Mutating a minibinder against a bacterial sulfate transporter

The target is a sulfate transporter from Gammaproteobacteria, or possibly one domain of it. The site is a mostly helical surface that mixes hydrophobic side chains with polar and charged ones.

Target sequence: MSAQVTRGEQGVIALAGQLNFDSAMDVRKQLQQNLADTQGDITLDLSGVEHSNSVGLALILLVARIVSERGDQLRVVSMPAGLESIARVCELDDWLTTLAA

Starting binder, 79 residues: MKKELREVLKEVLKKTDDPDVKVEEIKSLAKKISELLDSESKAAKEHVRAIEVLLDNEDGKISKPELKFIKSLAKEGLQ

All structures here are computer models, and all outcomes are predictions drawn from them, not measurements.

The binder's third helix lies against target Phe21, Met25, Ser54, Val55 and Ala58. The loop that follows passes target Arg28 and Arg65, and the fourth helix covers target Leu61, Cys90, Leu92 and Trp95. Each variant mutates the running best, initially the starting binder, and is compared with it.

The first variant combines p.Arg49Lys, p.Glu66Phe and p.Ser72Glu, and is predicted to destabilize the complex greatly. In the starting binder, Arg49 hydrogen bonds to the backbone of target Phe21, Glu66 forms a salt bridge with target Arg65, and Ser72 rests on target Cys90. The mutant cannot be placed reliably on the target, so its contacts are unknown and no single mutation can be blamed.

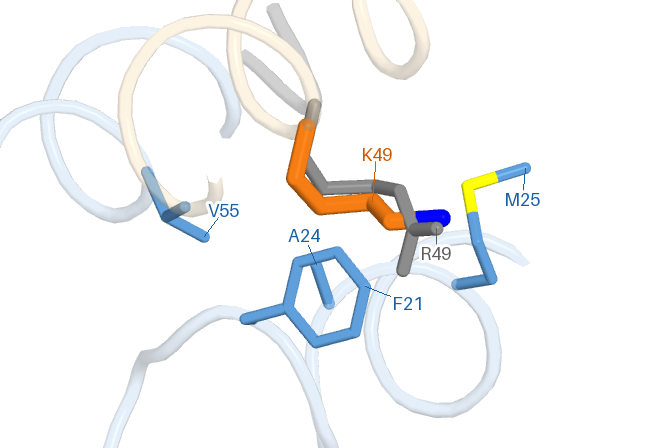
The p.Arg49Lys mutation, with the old side chain in gray, the new one in orange, and target Phe21, Ala24, Met25 and Val55 in blue. In every panel, a dashed line is a polar contact in that particular model; a bond that most other predictions lack is treated as absent in the text.

In the loop, p.Lys61Asp leaves predicted stability about the same. Either side chain only grazes target Arg65 and Glu69, which may be why reversing the charge matters so little.

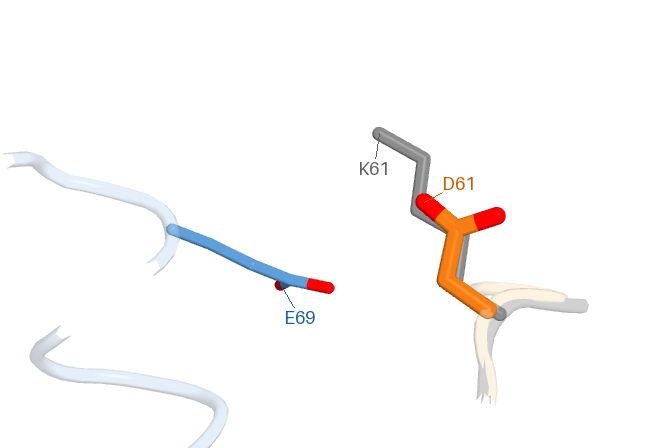
The p.Lys61Asp mutation beside target Glu69.

Together, p.Glu46Asn, p.Arg49Tyr and p.Asp56Glu make no appreciable difference to the prediction. Binder Asn46 gives up glutamate's hydrogen bond to target Asn53. Binder Tyr49 still covers target Phe21, Ala24 and Met25 but lacks arginine's hydrogen bond, while binder Glu56 adds packing against target Met25 and Arg28. Gains and losses may cancel, and the starting binder stays.

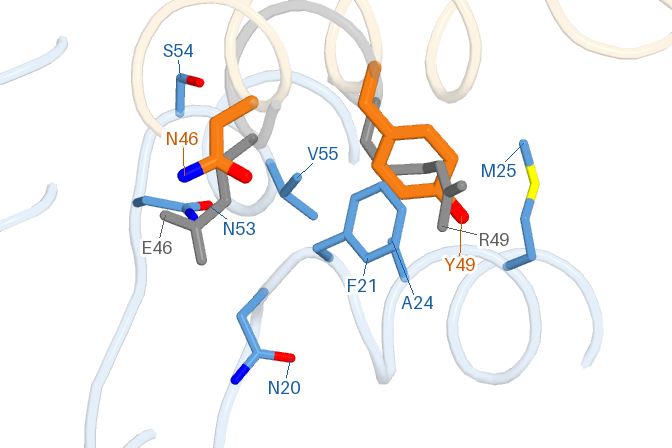
The p.Arg49Tyr and p.Glu46Asn mutations among target residues including Phe21, Met25 and Asn53.

A variant with p.Arg49Ile, p.Leu54Ala and p.Glu66Leu is predicted to destabilize the complex. Binder Leu54 reaches from the third helix to target Ala58, Leu61 and Leu62, and alanine keeps only Ala58 of these. Binder Ile49 cannot hydrogen bond to target Phe21 as arginine does, and binder Leu66 loses the salt bridge to target Arg65. Any of these losses could contribute.

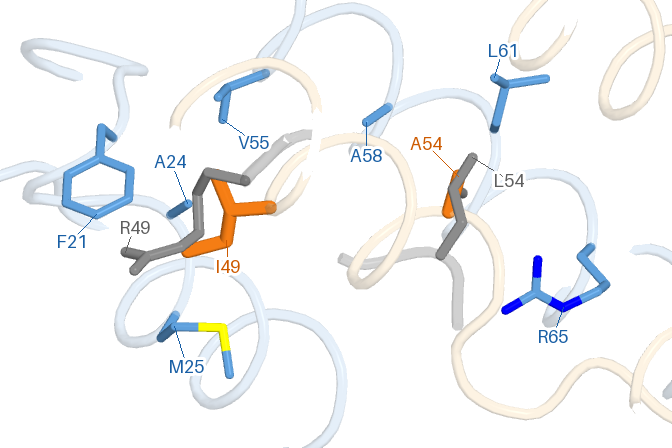
The p.Arg49Ile and p.Leu54Ala mutations with target Phe21, Met25, Ala58, Leu61 and Arg65.

With p.Asp59Asn, predicted stability is essentially unchanged. This loop residue loses its salt bridge to target Arg65, but also stops holding a negative charge near target Glu69. Removing an attraction and a repulsion together is plausibly an even trade.

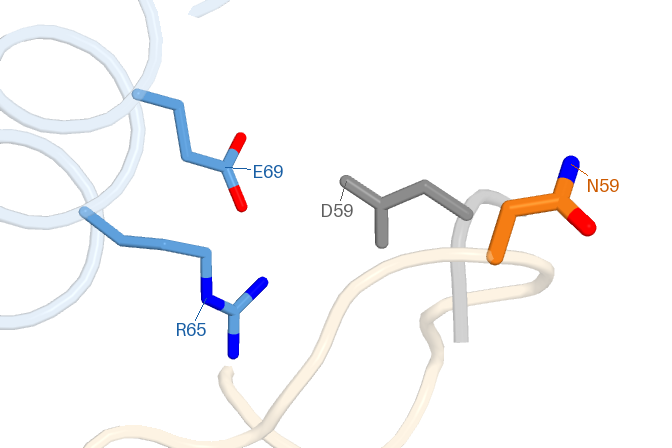
The p.Asp59Asn mutation with target Arg65 and Glu69.

On the fourth helix, p.Glu66Tyr is predicted to destabilize the complex. Tyrosine still lies against target Leu61 and Arg65, but offers the arginine a neutral hydrogen bond in place of a salt bridge. The negative charge may be useful here, although neighboring contacts also shift. The starting binder remains the running best.

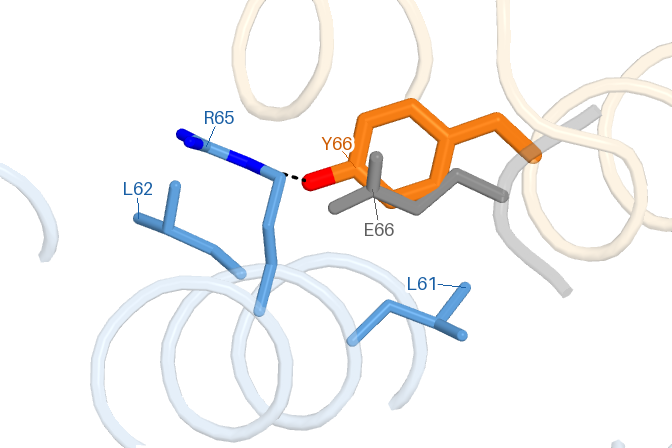
The p.Glu66Tyr mutation with target Leu61, Leu62 and Arg65.

On the third helix, p.His47Phe is predicted to stabilize the complex, and this variant becomes the running best. Histidine hydrogen bonds to target Ser54, whereas phenylalanine has no consistent partner on the target. Binder Glu46 takes up a hydrogen bond to that serine and binder Glu52 meets target Met25, but other packing is lost, so the contacts do not clearly explain the gain.

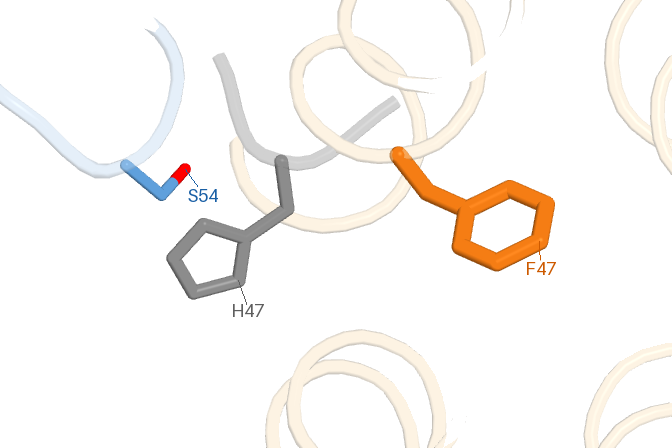
The p.His47Phe mutation with target Ser54.

Next comes p.Glu46Asn alone, which is predicted to stabilize the complex and is carried forward. Glutamate hydrogen bonds to target Asn53 and Ser54, while the shorter, neutral asparagine only brushes them. Binder Arg49 regains contact with target Val55, a thin explanation at best. Hydrogen bonds in a model do not guarantee that a residue is the better choice.

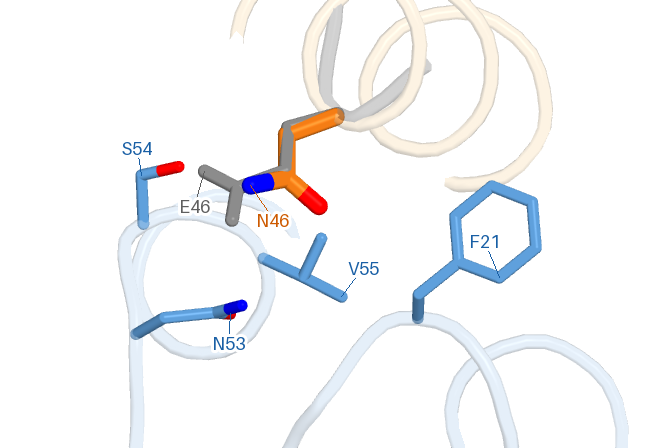
The p.Glu46Asn mutation with target Phe21, Asn53, Ser54 and Val55.

The prediction for p.Ser72Ala is a destabilized complex, so serine stays. Both side chains sit on target Cys90, and the visible losses are elsewhere, including a salt bridge from binder Glu58 to target Arg65. The local contacts do not show why the hydroxyl would matter.

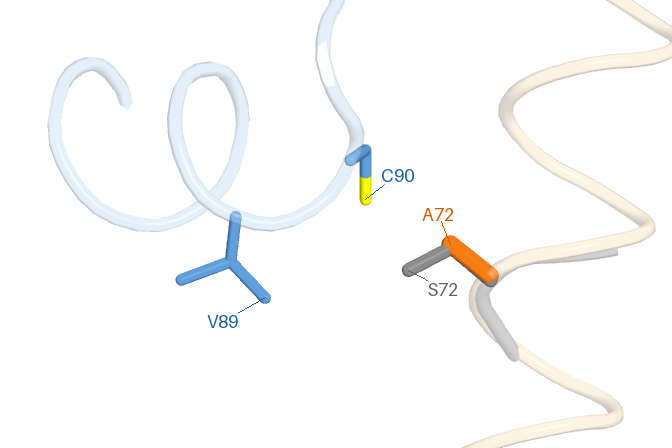
The p.Ser72Ala mutation with target Val89 and Cys90.

Combining p.Arg49Tyr, p.Glu58Ser and p.Ile62Leu is predicted to stabilize the complex, and all three join the running best. Binder Tyr49 rests on target Phe21 alone, a narrower footprint than arginine's. In the loop, binder Ser58 sheds both a salt bridge to target Arg65 and a like-charge encounter with target Glu69, and binder Leu62 just skims that arginine. The backbones of binder Asp56 and Lys61 gain hydrogen bonds to target Arg28 and Arg65, respectively. A better-seated loop is one possible reason, but the credit cannot be divided among the mutations.

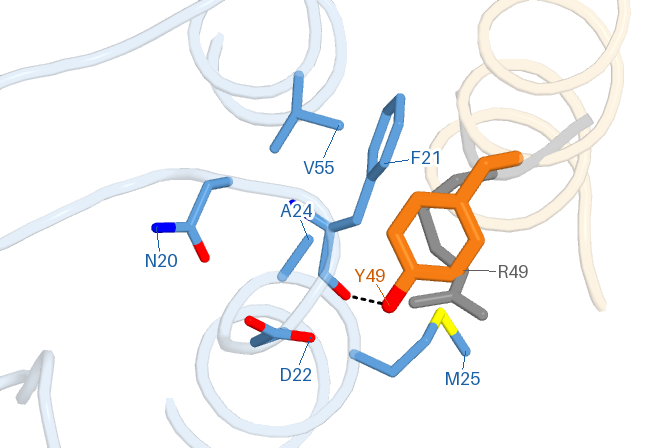
The p.Arg49Tyr mutation among target residues including Phe21, Ala24, Met25 and Val55.

In the same loop, p.Leu62Phe is predicted to destabilize the complex sharply. Neither side chain does more than graze target Arg65, yet the backbone hydrogen bond from binder Asp56 to target Arg28 disappears. Perhaps the ring disturbs a loop that accommodates the smaller isoleucine or leucine.

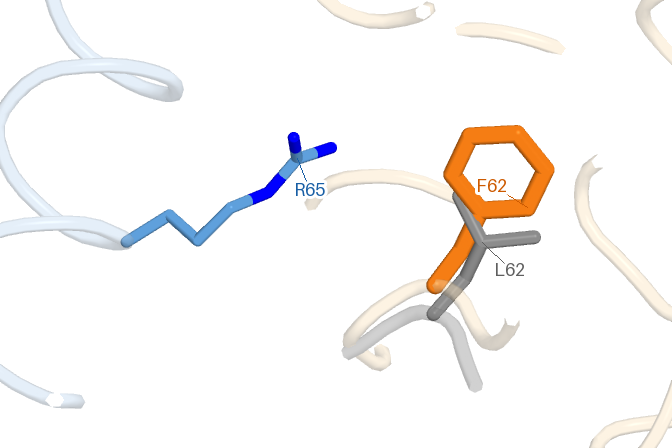
The binder's p.Leu62Phe mutation with target Arg65.

Back on the third helix, p.Ala50Leu is predicted to stabilize the complex and is kept. Alanine scarcely reaches target Ala58, while leucine settles against target Phe21, Ser54 and Val55. The longer hydrophobic side chain probably fills space that alanine leaves open, shielding nonpolar surface from water.

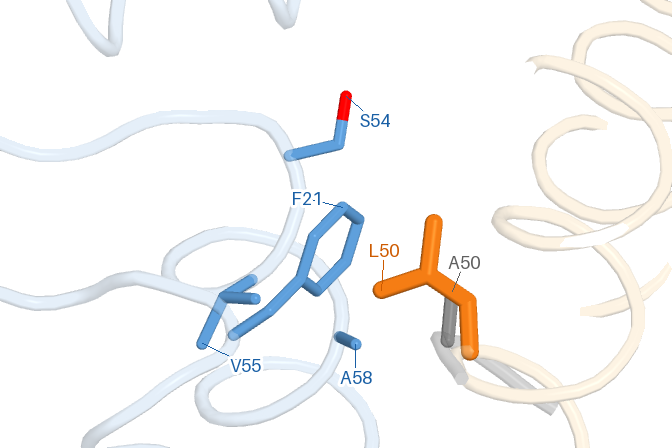
The p.Ala50Leu mutation with target Phe21, Ser54, Val55 and Ala58.

At that same position, p.Leu50Ser is predicted to destabilize the complex. Small, polar serine loses target Phe21 and makes only glancing contact with target Ser54, Val55 and Ala58. This supports the idea that leucine's packing matters.

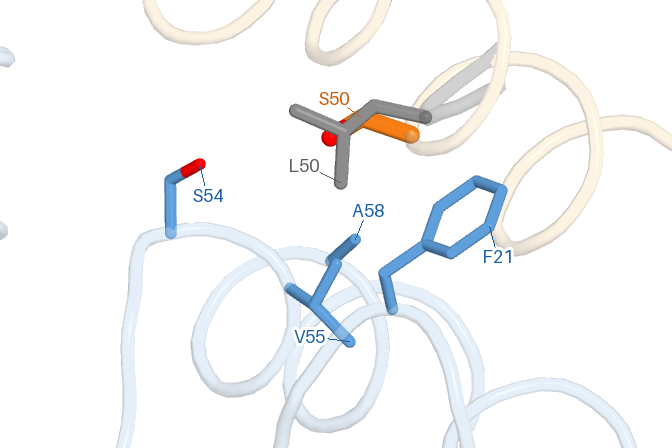
The p.Leu50Ser mutation with target Phe21, Ser54, Val55 and Ala58.

Predicted stability holds steady with p.Pro65Asn, which is not kept. Proline, early in the fourth helix, touches target Leu61 and Trp95, and asparagine touches target Leu92 and Trp95. Exchanging one leucine for another while retaining the tryptophan seems to cost little.

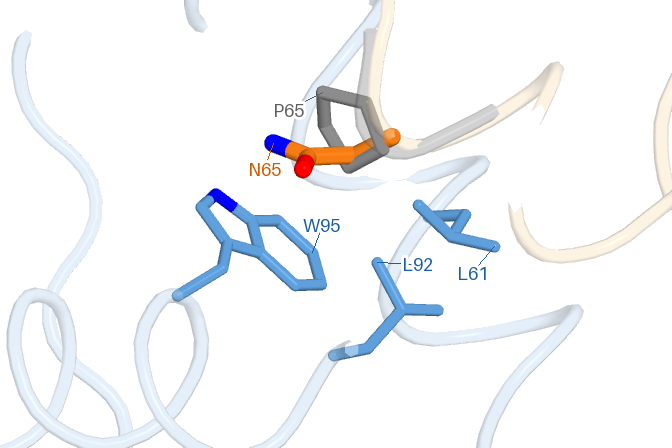
The p.Pro65Asn mutation with target Leu61, Leu92 and Trp95.

For p.Leu50Tyr, p.Asp59Glu and p.Glu66Asp together, a large destabilization is predicted. Binder Tyr50 meets the same target residues as leucine, and binder Asp66 keeps the salt bridge to target Arg65. Binder positions 59 and 61 lose their backbone hydrogen bonds to that arginine, which finds other partners. Tyrosine may be too bulky or the loop may be displaced, and this variant cannot separate the possibilities.

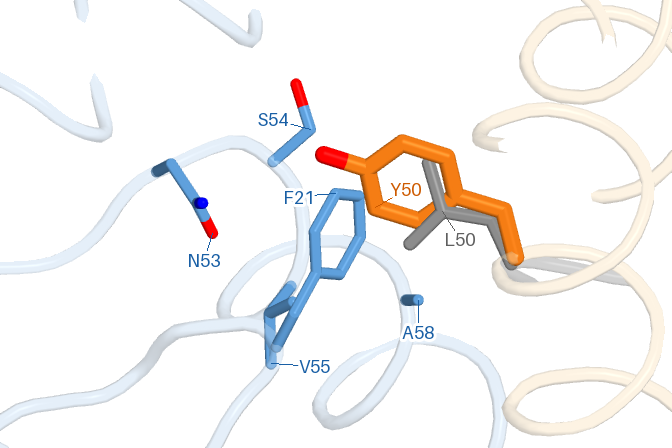
The p.Leu50Tyr mutation with target Phe21, Asn53, Ser54, Val55 and Ala58.

A variant carrying p.Asn46Phe, p.Asp56Leu and p.Pro65Asp is predicted to destabilize the complex severely. Binder position 46 leaves target Phe21, and binder position 65 leaves target Leu61 and Trp95. Binder Leu56 lies against target Leu62 and Arg65, without the backbone hydrogen bond to target Arg28. A charge beside leucine and tryptophan could be costly, but the whole binder sits differently, so the cause is uncertain.

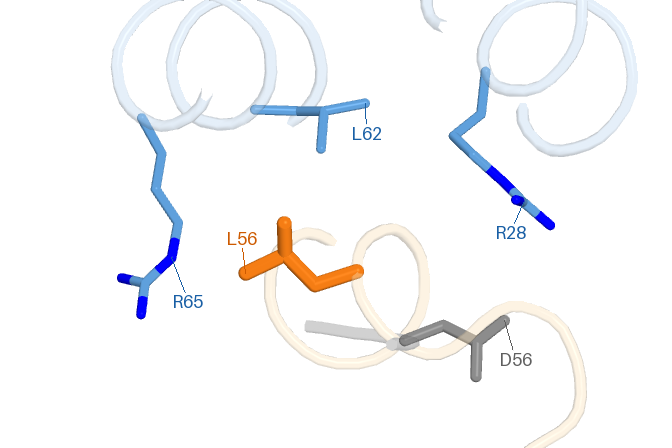
The p.Asp56Leu mutation with target Arg28, Leu62 and Arg65.

With p.Tyr49Val, the complex is predicted to be about as stable as before, and tyrosine stays. In the running best, tyrosine now hydrogen bonds to the backbone of target Phe21 and covers target Phe21, Ala24 and Met25. Valine retains only the packing against Phe21, suggesting that the extra contacts add little.

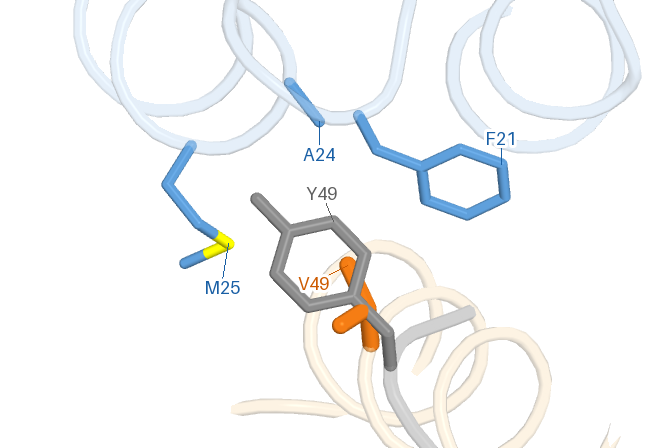
The p.Tyr49Val mutation with target Phe21, Ala24 and Met25.

The best design overall carries p.Glu46Asn, p.His47Phe, p.Arg49Tyr, p.Ala50Leu, p.Glu58Ser and p.Ile62Leu. Its interface is modeled with confidence, and its complex is predicted to be far more stable than the starting one.

Final sequence: MKKELREVLKEVLKKTDDPDVKVEEIKSLAKKISELLDSESKAAKNFVYLIEVLLDNSDGKLSKPELKFIKSLAKEGLQ

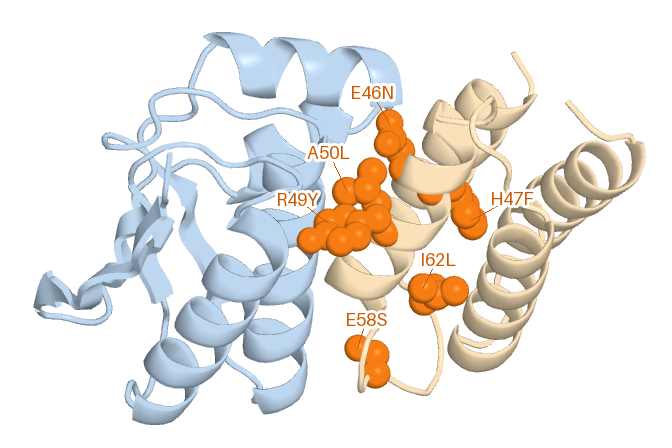
The final complex, with the target in pale blue, the binder in pale orange and the side chains that differ from the start as orange spheres.

On the binder's third helix, the predictions favor a medium-sized hydrophobic residue at position 50, with leucine against target Phe21, Ser54 and Val55 outperforming alanine and serine. Binder position 49 accepts tyrosine or valine against target Phe21. Binder Asn46 and Phe47 are also favored, for reasons the contacts leave open. Binder Val53, Leu54 and Phe69 cover the hydrophobic surface around target Ala58 and Leu61, though none is tested alone.

In the binder's loop and fourth helix, the predictions favor backbone hydrogen bonds to target Arg28 and Arg65, glutamate at position 66 paired with target Arg65, and serine at position 72 on target Cys90. Proline or asparagine at binder position 65 can cover target Trp95. The changes they disfavor are shrinking binder position 50, putting an aromatic ring at binder position 62 or 66, and removing the hydroxyl from binder Ser72.